Editing a nanobody against a ChsH2 OB-fold protein

The target was a ChsH2 C-terminal OB-fold domain-containing protein from a Betaproteobacteria bacterium, and the sequence used may be just one domain of it. The site was a largely nonpolar surface formed by strand residues Y61 to M66, V76 to L78 and R86 to M88, with loops supplying Y36, R38 and H67 to R69. All structures and effects described here came from computation, not experiment.

Target sequence: MSDLMQQSPLGVYYEHCKKGELAYQVCTDDNTPVFYPRAVAPGTGSARLEWRVSKGLGTVYATTVMHYRNEPPLNVALIDLDEGFRMMSRVEDIDPMDVKIGMRVKVRIHPGDDKLPPYPVFTPLLHKEGSPQGGGGGEGRSK

Starting nanobody: QVQLQESGGGLVQAGGSLRLSCAASGNTDDILVMGWYRQAPGKEREFVAAIDRLGLTVYADSVKGRFTISRDNAKNTVYLQMNSLKPEDTAVYYCASNLGEYWGQGTQVTVSS

Co-folded model of the target and the binder:
């Protein structure tokens, strides 16, 4: 049995990351999601928090671009997860200038390095059905 | 409704240091990220640094190693320690919440050569 439940809330969060999972909390009194990890729910003060694993699907809420001299630029983004919580991250595997508000994304756990444990990043959903051009759009984009 | 108030700007010699502060008030429980942008005359506003509630920081390449962002959650205040300032750092510095959801009025930083 893992002792993840006995660790601090932040510790539990990172143990899920090591398993390839983005975890969040839910206040069971009203079924509202809670993110960043906490001992009690904000507003109510309830300690009835349970851990859940996000499906990892989300939407870019806000984005900005960091420029580097000899490397590709990177973005910084706020991602709205479909479960109803928001987090800071970045979107990889896309030109950072093409990351846009409203873009659909999926979580990937970055392995980290010698200074950082595994942590979530996001990638564009690689997916074409139901795309914007399906409704009679004029974009004419393909795979 | 969030109000952001910057302070700490001014005139400084190249190589010098300044510390900017940004105090947030109002409905601050919804602020997940606080950060700084800057805009030099005739240029687009650009990202400088941000910090989230976990204390994770992100820096623009041009300031990495010279600027340090930090946060005092009890005071809802973020700080930008700017060391080794260059004339190219001259700009109006804007505090922003959640990567641009709310903005402060800006504080001028001028670095003379």
């Amino acid at each position: 049995m893992s002792d993840l439940m006995q660790q601090s809330p932040l510790g539990v969060y990172y143990e899920h990351c090591k398993k390839g999972e983005l975890a969040y909390q839910v206040c069971t009194d009203d079924n509202t999601p809670v993110f960043y990890p906490r001992a009690v729910a904000p507003g109510t003060g309830s300690a009835r928090l349970e851990w859940r694993v996000s499906k990892g699907l989300g939407t870019v809420y806000a984005t900005t671009v960091m420029h580097y001299r000899n490397e590709p630029p990177l973005n910084v983004a706020l991602i709205d997860l479909d479960e109803g919580f928001r987090m800071m991250s970045r979107v990889e595997d896309i030109d950072p200038m093409d990351v846009k508000i409203g873009m659909r994304v999926k979580v990937r756990i970055h392995p980290g390095d010698d200074k950082l444990p595994p942590y979530p990043v996001f990638t564009p959903l690689l997916h074409k059905e139901g795309s914007p051009q399906g409704g009679g759009g004029g974009e004419g984009r393909s795979k | 409704q969030v109000q952001l108030q910057e302070s700490g700007g001014g005139l400084v010699q190249a190589g010098g240091s300044l510390r900017l502060s940004c105090a947030a008030s109002g409905n601050t429980d919804d602020i997940l990220v606080m950060g700084w942008y800057r805009q030099a005359p005739g240029k687009e506003r650009e990202f400088v640094a941000a910090i989230d509630r976990l204390g994770l920081t992100v820096y623009a390449d041009s300031v990495k190693g010279r600027f340090t962002i930090s946060r005092d959650n009890a005071k809802n205040t973020v700080y930008l320690q700017m060391n080794s300032l260059k004339p190219e750092d001259t700009a109006v510095y804007y505090c922003a919440s959640n990567l641009g959801e709310y903005w402060g009025q800006g504080t001028q930083v001028t670095v003379s050569s």

The binder was a 113-residue nanobody, numbered sequentially rather than by an antibody scheme, and every edit refers to its chain. In the starting model, its CDR3 laid L99 across target A62, V76, A77 and L78, while CDR1 and CDR2 reached toward target Y36, R86 and M88. Framework residues added contacts with target T64, M66 and Y68. Each design was built on, and compared with, the best one so far, the incumbent.

The first design, V58L/L99F, left computed binding essentially unchanged. In CDR2, L58 met target M66 and V76 just as the valine had. In CDR3, F99 kept the leucine's contacts and added target T64. Meanwhile binder V33 lost target M88 and binder F47 lost target T64, so the gain and the losses may have cancelled. The starting nanobody remained the incumbent.

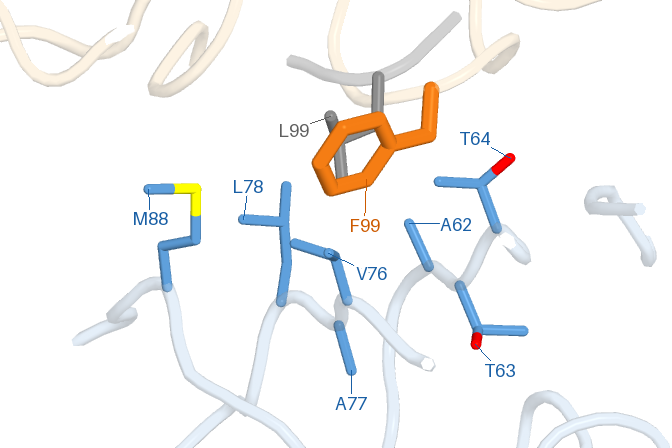
L99F beside target A62 to T64, V76 to L78 and M88, with the old side chain gray, the new one orange and target residues blue. In every panel, a dashed line is a polar contact in that particular model; only those that persist from model to model count as bonds in the text.

With Y59L/L99F, computed binding went down. Y59 in CDR2 had only grazed target M66 and Y68, and L99 had covered the strand patch around target V76. The variant could not be placed with confidence, so there were no new contacts to explain why this pairing fared worse than the previous one.

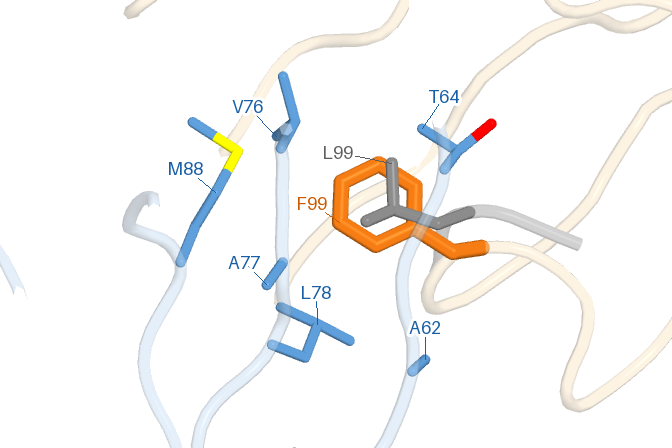
L99F with target A62, T64, V76 to L78 and M88.

D52F/V58A made the modelled interface deteriorate and left the pose uncertain. Both edits were in CDR2, where D52 had rested against target Y36 and M88, and V58 against target M66 and V76. A phenyl ring could have crowded the first spot, or alanine could have left a gap at the second.

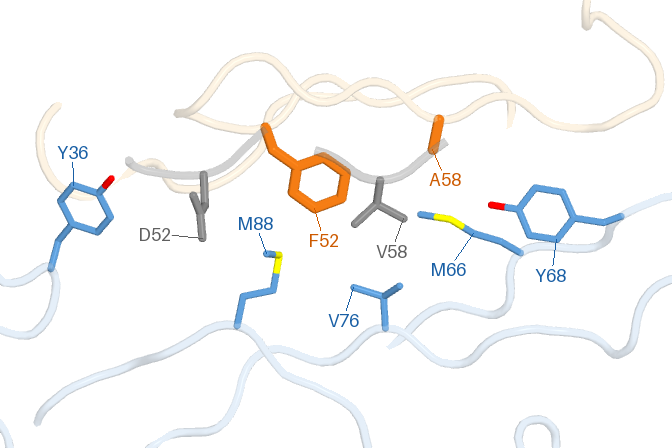
D52F and V58A with target Y36, M66, Y68, V76 and M88.

For V33M/N98F, computed binding also fell. V33 in CDR1 had touched target M88, and N98 in CDR3 had touched target L78. Greasier side chains might seem to suit such neighbours, but both replacements were also larger, and there may not have been room. No dependable pose emerged to test that idea.

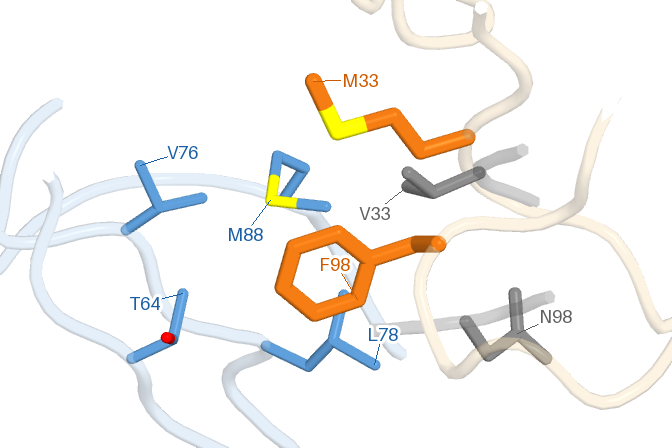
N98F and V33M with target T64, V76, L78 and M88.

The modelled interface deteriorated with D52S/E101D. E101 in CDR3 had leaned on target Y61 and hydrogen-bonded to it. Aspartate keeps the charge but is a methylene shorter, so it may have fallen short of the tyrosine, while serine offered target Y36 and M88 less surface than D52 had. With the placement unresolved, neither edit could be singled out.

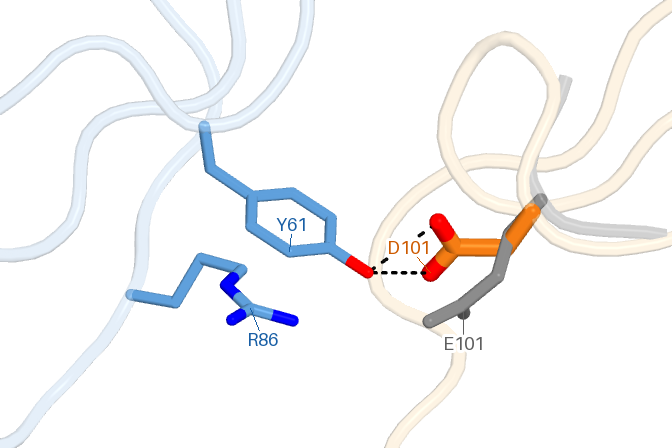
E101D with target Y61 and R86.

L99A/E101R sent computed binding sharply down, and no reliable complex was found. Alanine removed most of the side chain that had covered target A62, V76, A77 and L78. Arginine replaced the acid bonded to target Y61 with a long cation. Disturbing both of these CDR3 holds at once plausibly accounted for the size of the loss.

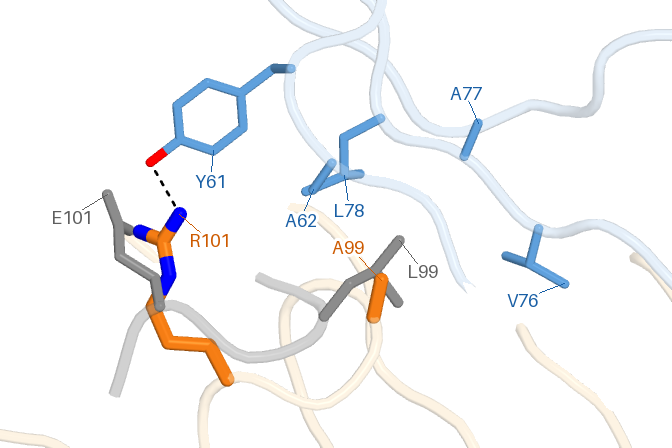
L99A and E101R with target Y61, A62 and V76 to L78.

With V58F/L99D, the modelled interface deteriorated severely and the pose was again undetermined. In the original orientation, D99 would have pressed a carboxylate against the nonpolar patch around target V76 and L78, paying to shed water with little in return. The ring at binder position 58 might also have been too bulky beside target M66.

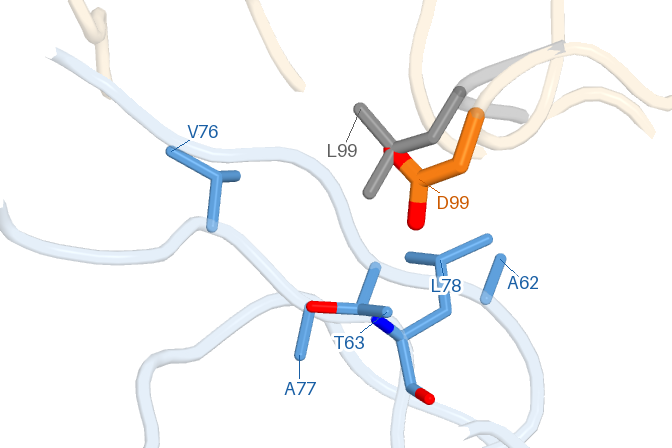
L99D, with the variant laid onto the earlier pose, beside target A62, T63 and V76 to L78.

N98G/L99G left computed binding about where it had been. The nanobody, however, adopted a different pose. The glycines gave up the contacts with target L78 and its neighbours, and G98 merely brushed target Y36, as G99 did target F35 and Y36. The tie therefore reflected another way of docking and did not show that the original pose could spare L99. The incumbent stayed.

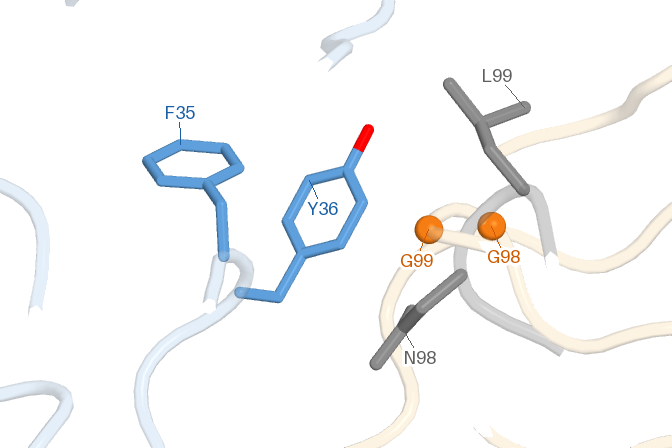
L99G and N98G, with the old binder laid onto the new pose, beside target F35 and Y36.

With L54P/V58L, computed binding went up. In CDR2, P54 kept the leucine's contact with target Y36 but lost target P37, and L58 held target V76 while exchanging target M66 for M88. Binder L99 gained target T64, and binder R53 came off target Y36. Proline restricts the backbone and may have steadied the loop while still offering the tyrosine a nonpolar face, although neither edit was tested alone. This became the incumbent, and both edits were carried forward.

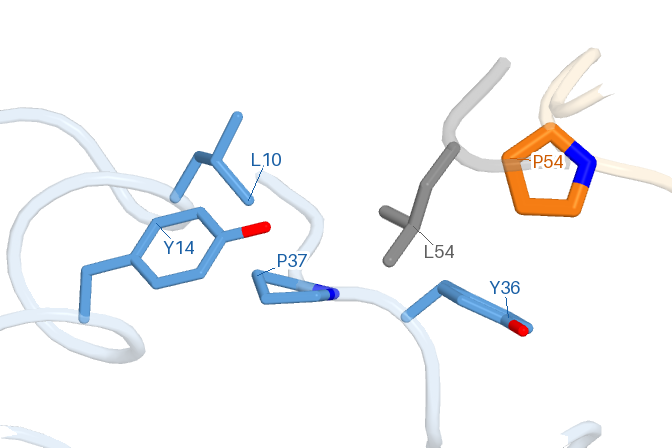
L54P with target L10, Y14, Y36 and P37.

R53D/L99F improved the modelled interface further. R53 in CDR2 had sat close to target R38, positive beside positive, and D53 turned that repulsion into a salt bridge. F99 retained the leucine's contacts and spread to target T63 and M88. Binder L32 gained target L78, although binder V33 lost target M88 and binder Y37 lost target T64. Since L99F had brought no gain in its earlier pairings, the charge reversal or the remodelled CDR2 probably mattered. Both edits joined the incumbent.

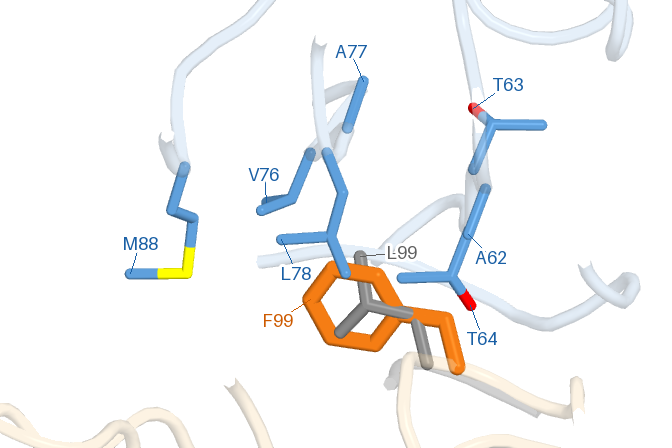
L99F with target A62 to T64, V76 to L78 and M88.

Y59I/G100S made no appreciable difference to computed binding. I59 skimmed target M66 as the tyrosine had, and S100 in CDR3 just reached target T63, where glycine had made no steady contact. Both positions seemed peripheral enough to tolerate these edits, which were not kept.

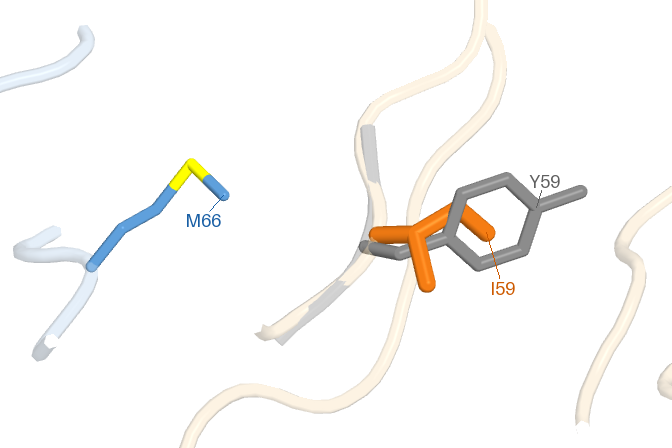
Y59I with target M66.

Under N98W/G100Q, computed binding dropped steeply and no trustworthy pose remained. N98 had lain against target L78, and G100 had made no lasting contact. Tryptophan may have been too large next to F99, which would fit the earlier loss with phenylalanine at 98, but the glutamine could have contributed too.

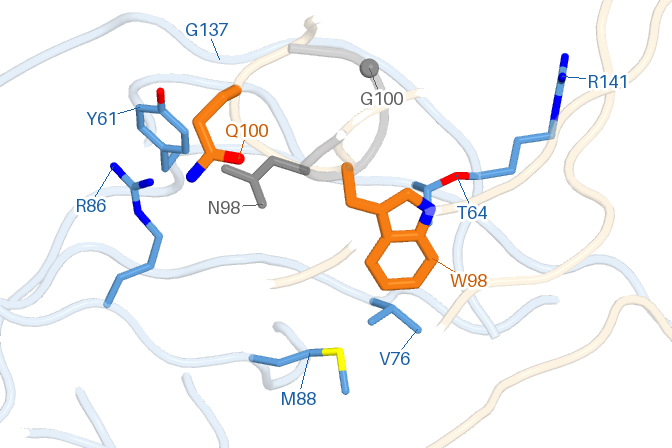
N98W and G100Q, with the variant laid onto the earlier pose, beside target Y61, T64, V76, R86, M88, G137 and R141.

The modelled interface deteriorated with L32I/G100Q. In CDR1, I32 kept target L78 and R86 but lost the leucine's contact with target M87, perhaps because it branches closer to the backbone. Q100 formed a hydrogen bond to the backbone of target T63, yet that did not rescue the design. Glutamine at 100 was at least compatible with a defined pose, which cast more suspicion on the tryptophan in the preceding design.

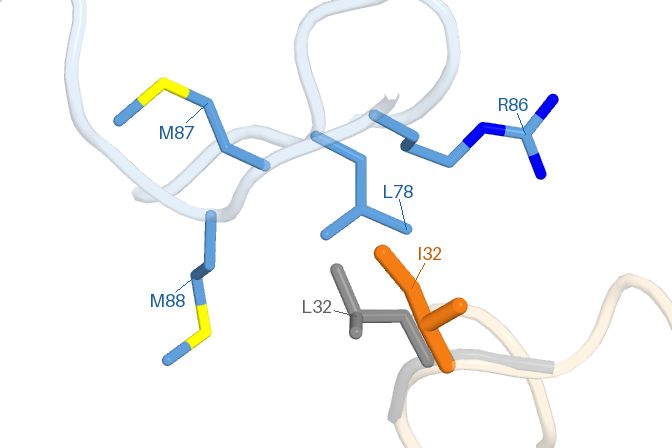
L32I with target L78 and R86 to M88.

D52N/F99L brought a large fall in computed binding. N52 still touched target M88, as the aspartate had, whereas L99 no longer reached that methionine. The pose shifted, and a backbone hydrogen bond between binder D30 and target R86 disappeared. The ring may have been helping to seat the whole nanobody, though removing the charge at 52 could also have mattered.

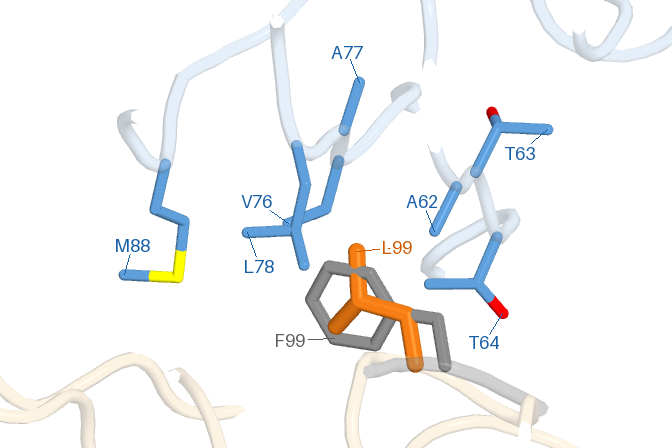
F99L with target A62 to T64, V76 to L78 and M88.

With D30S/L32G in CDR1, the modelled interface deteriorated markedly. The backbone hydrogen bond to target R86 was lost, as were the leucine's contacts with target L78, R86 and M87. In a different pose, S30 only skirted target Y36, P37 and R38, and G32 hardly met target Y36. This suggested that CDR1 had been an anchor for the incumbent's orientation.

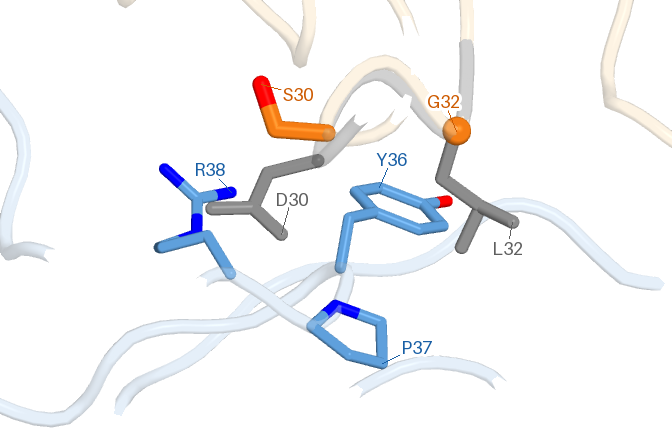
L32G and D30S, with the old binder laid onto the new pose, beside target Y36, P37 and R38.

T57I/Y59L raised computed binding. The contacts did not explain why: CDR2 position 57 made no steady contact before or after, and L59 grazed target M66 as the tyrosine had. An indirect effect on the shape of CDR2 was possible. Y59L had earlier been part of a losing design, so its value may have depended on context, or T57I may have supplied the gain. Both edits passed into the new incumbent.

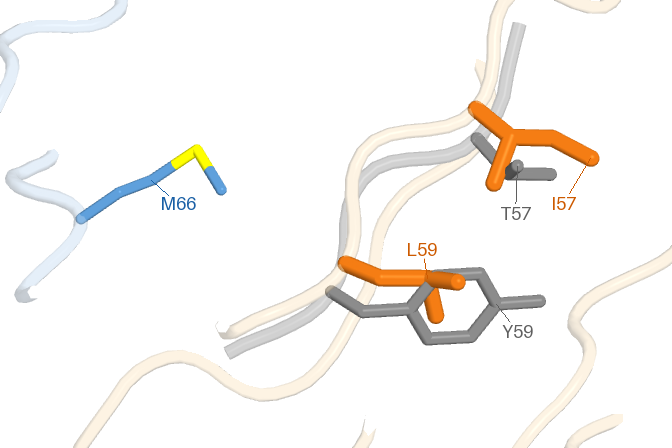
Y59L and T57I with target M66.

For L58H/F99L, computed binding went far down. L58, which in this incumbent lay against target M66 and V76, gave way to a more polar histidine that touched target M88 instead. L99 again failed to reach target M88, and the backbone hydrogen bond between binder D30 and target R86 again vanished. Seeing the same losses with a different partner edit strengthened the case for phenylalanine at 99 without isolating it.

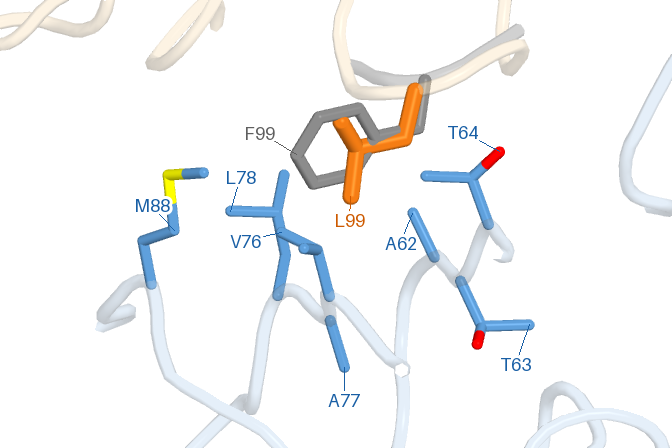
F99L with target A62 to T64, V76 to L78 and M88.

N98V/F99N left the modelled interface about as good as the incumbent's, but in a different pose. V98 kept target L78 and added target R86. N99 abandoned the patch the ring had covered, lying against target R86 and hydrogen-bonding to the backbones of target F35 and R86. As with the double glycine, losing the large side chain at 99 was apparently offset by docking another way. The edits were not kept.

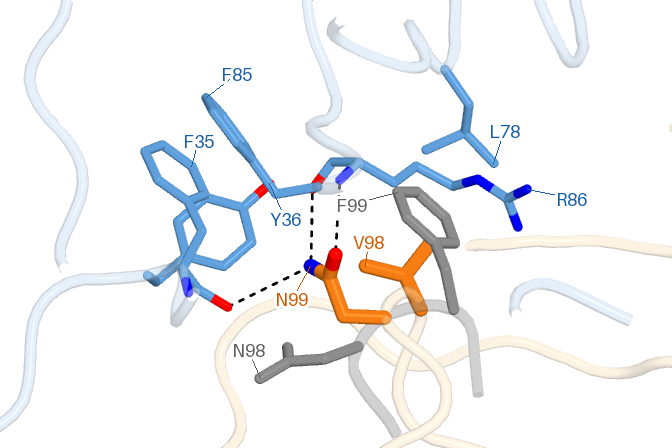
F99N and N98V, with the old binder laid onto the new pose, beside target F35, Y36, L78, F85 and R86.

The best design overall was therefore R53D/L54P/T57I/V58L/Y59L/L99F. Its computed binding was far above that of the start, although its interface was predicted with only moderate confidence.

Final nanobody: QVQLQESGGGLVQAGGSLRLSCAASGNTDDILVMGWYRQAPGKEREFVAAIDDPGLILLADSVKGRFTISRDNAKNTVYLQMNSLKPEDTAVYYCASNFGEYWGQGTQVTVSS

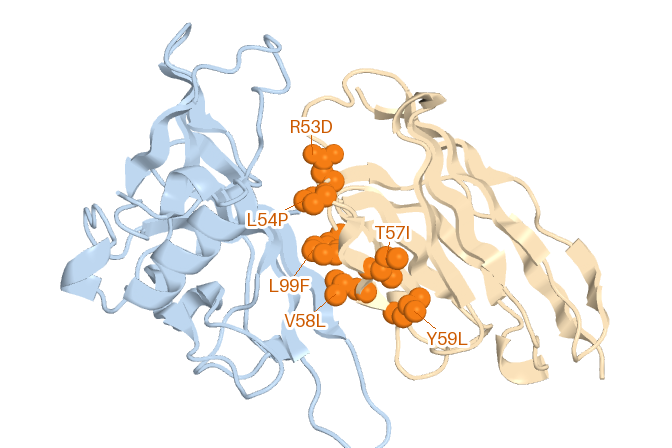
The final complex, with the target pale blue, the binder pale orange and side chains that differ from the start as orange spheres.

In this pose, the predictions favored a large nonpolar side chain at binder position 99, preferably phenylalanine once CDR2 had been edited, spanning target A62 to T64, V76 to L78 and M88. Around it they favored leucine at 58 against target M66 and V76, and leucine at 32 against target L78, R86 and M87. Toward the target's loops, they favored aspartate at 53 opposite R38 and proline at 54 against Y36. The best model also held polar links from binder D30 to target R86, binder Y37 to target T64 and binder E101 to target Y61, with binder F47 on target M66 and binder D61 on target Y68. I57 and L59 were favored as a pair for no visible reason.

The predictions argued against a positive charge facing target R38, aromatic bulk at binder position 98, glutamine at 100, and replacing L32, D52 or E101 with any of the residues tried. Small or polar residues at 99 either accompanied a large predicted loss or only broke even in another pose. Because the edits always came in pairs, these preferences were best supported as a combination.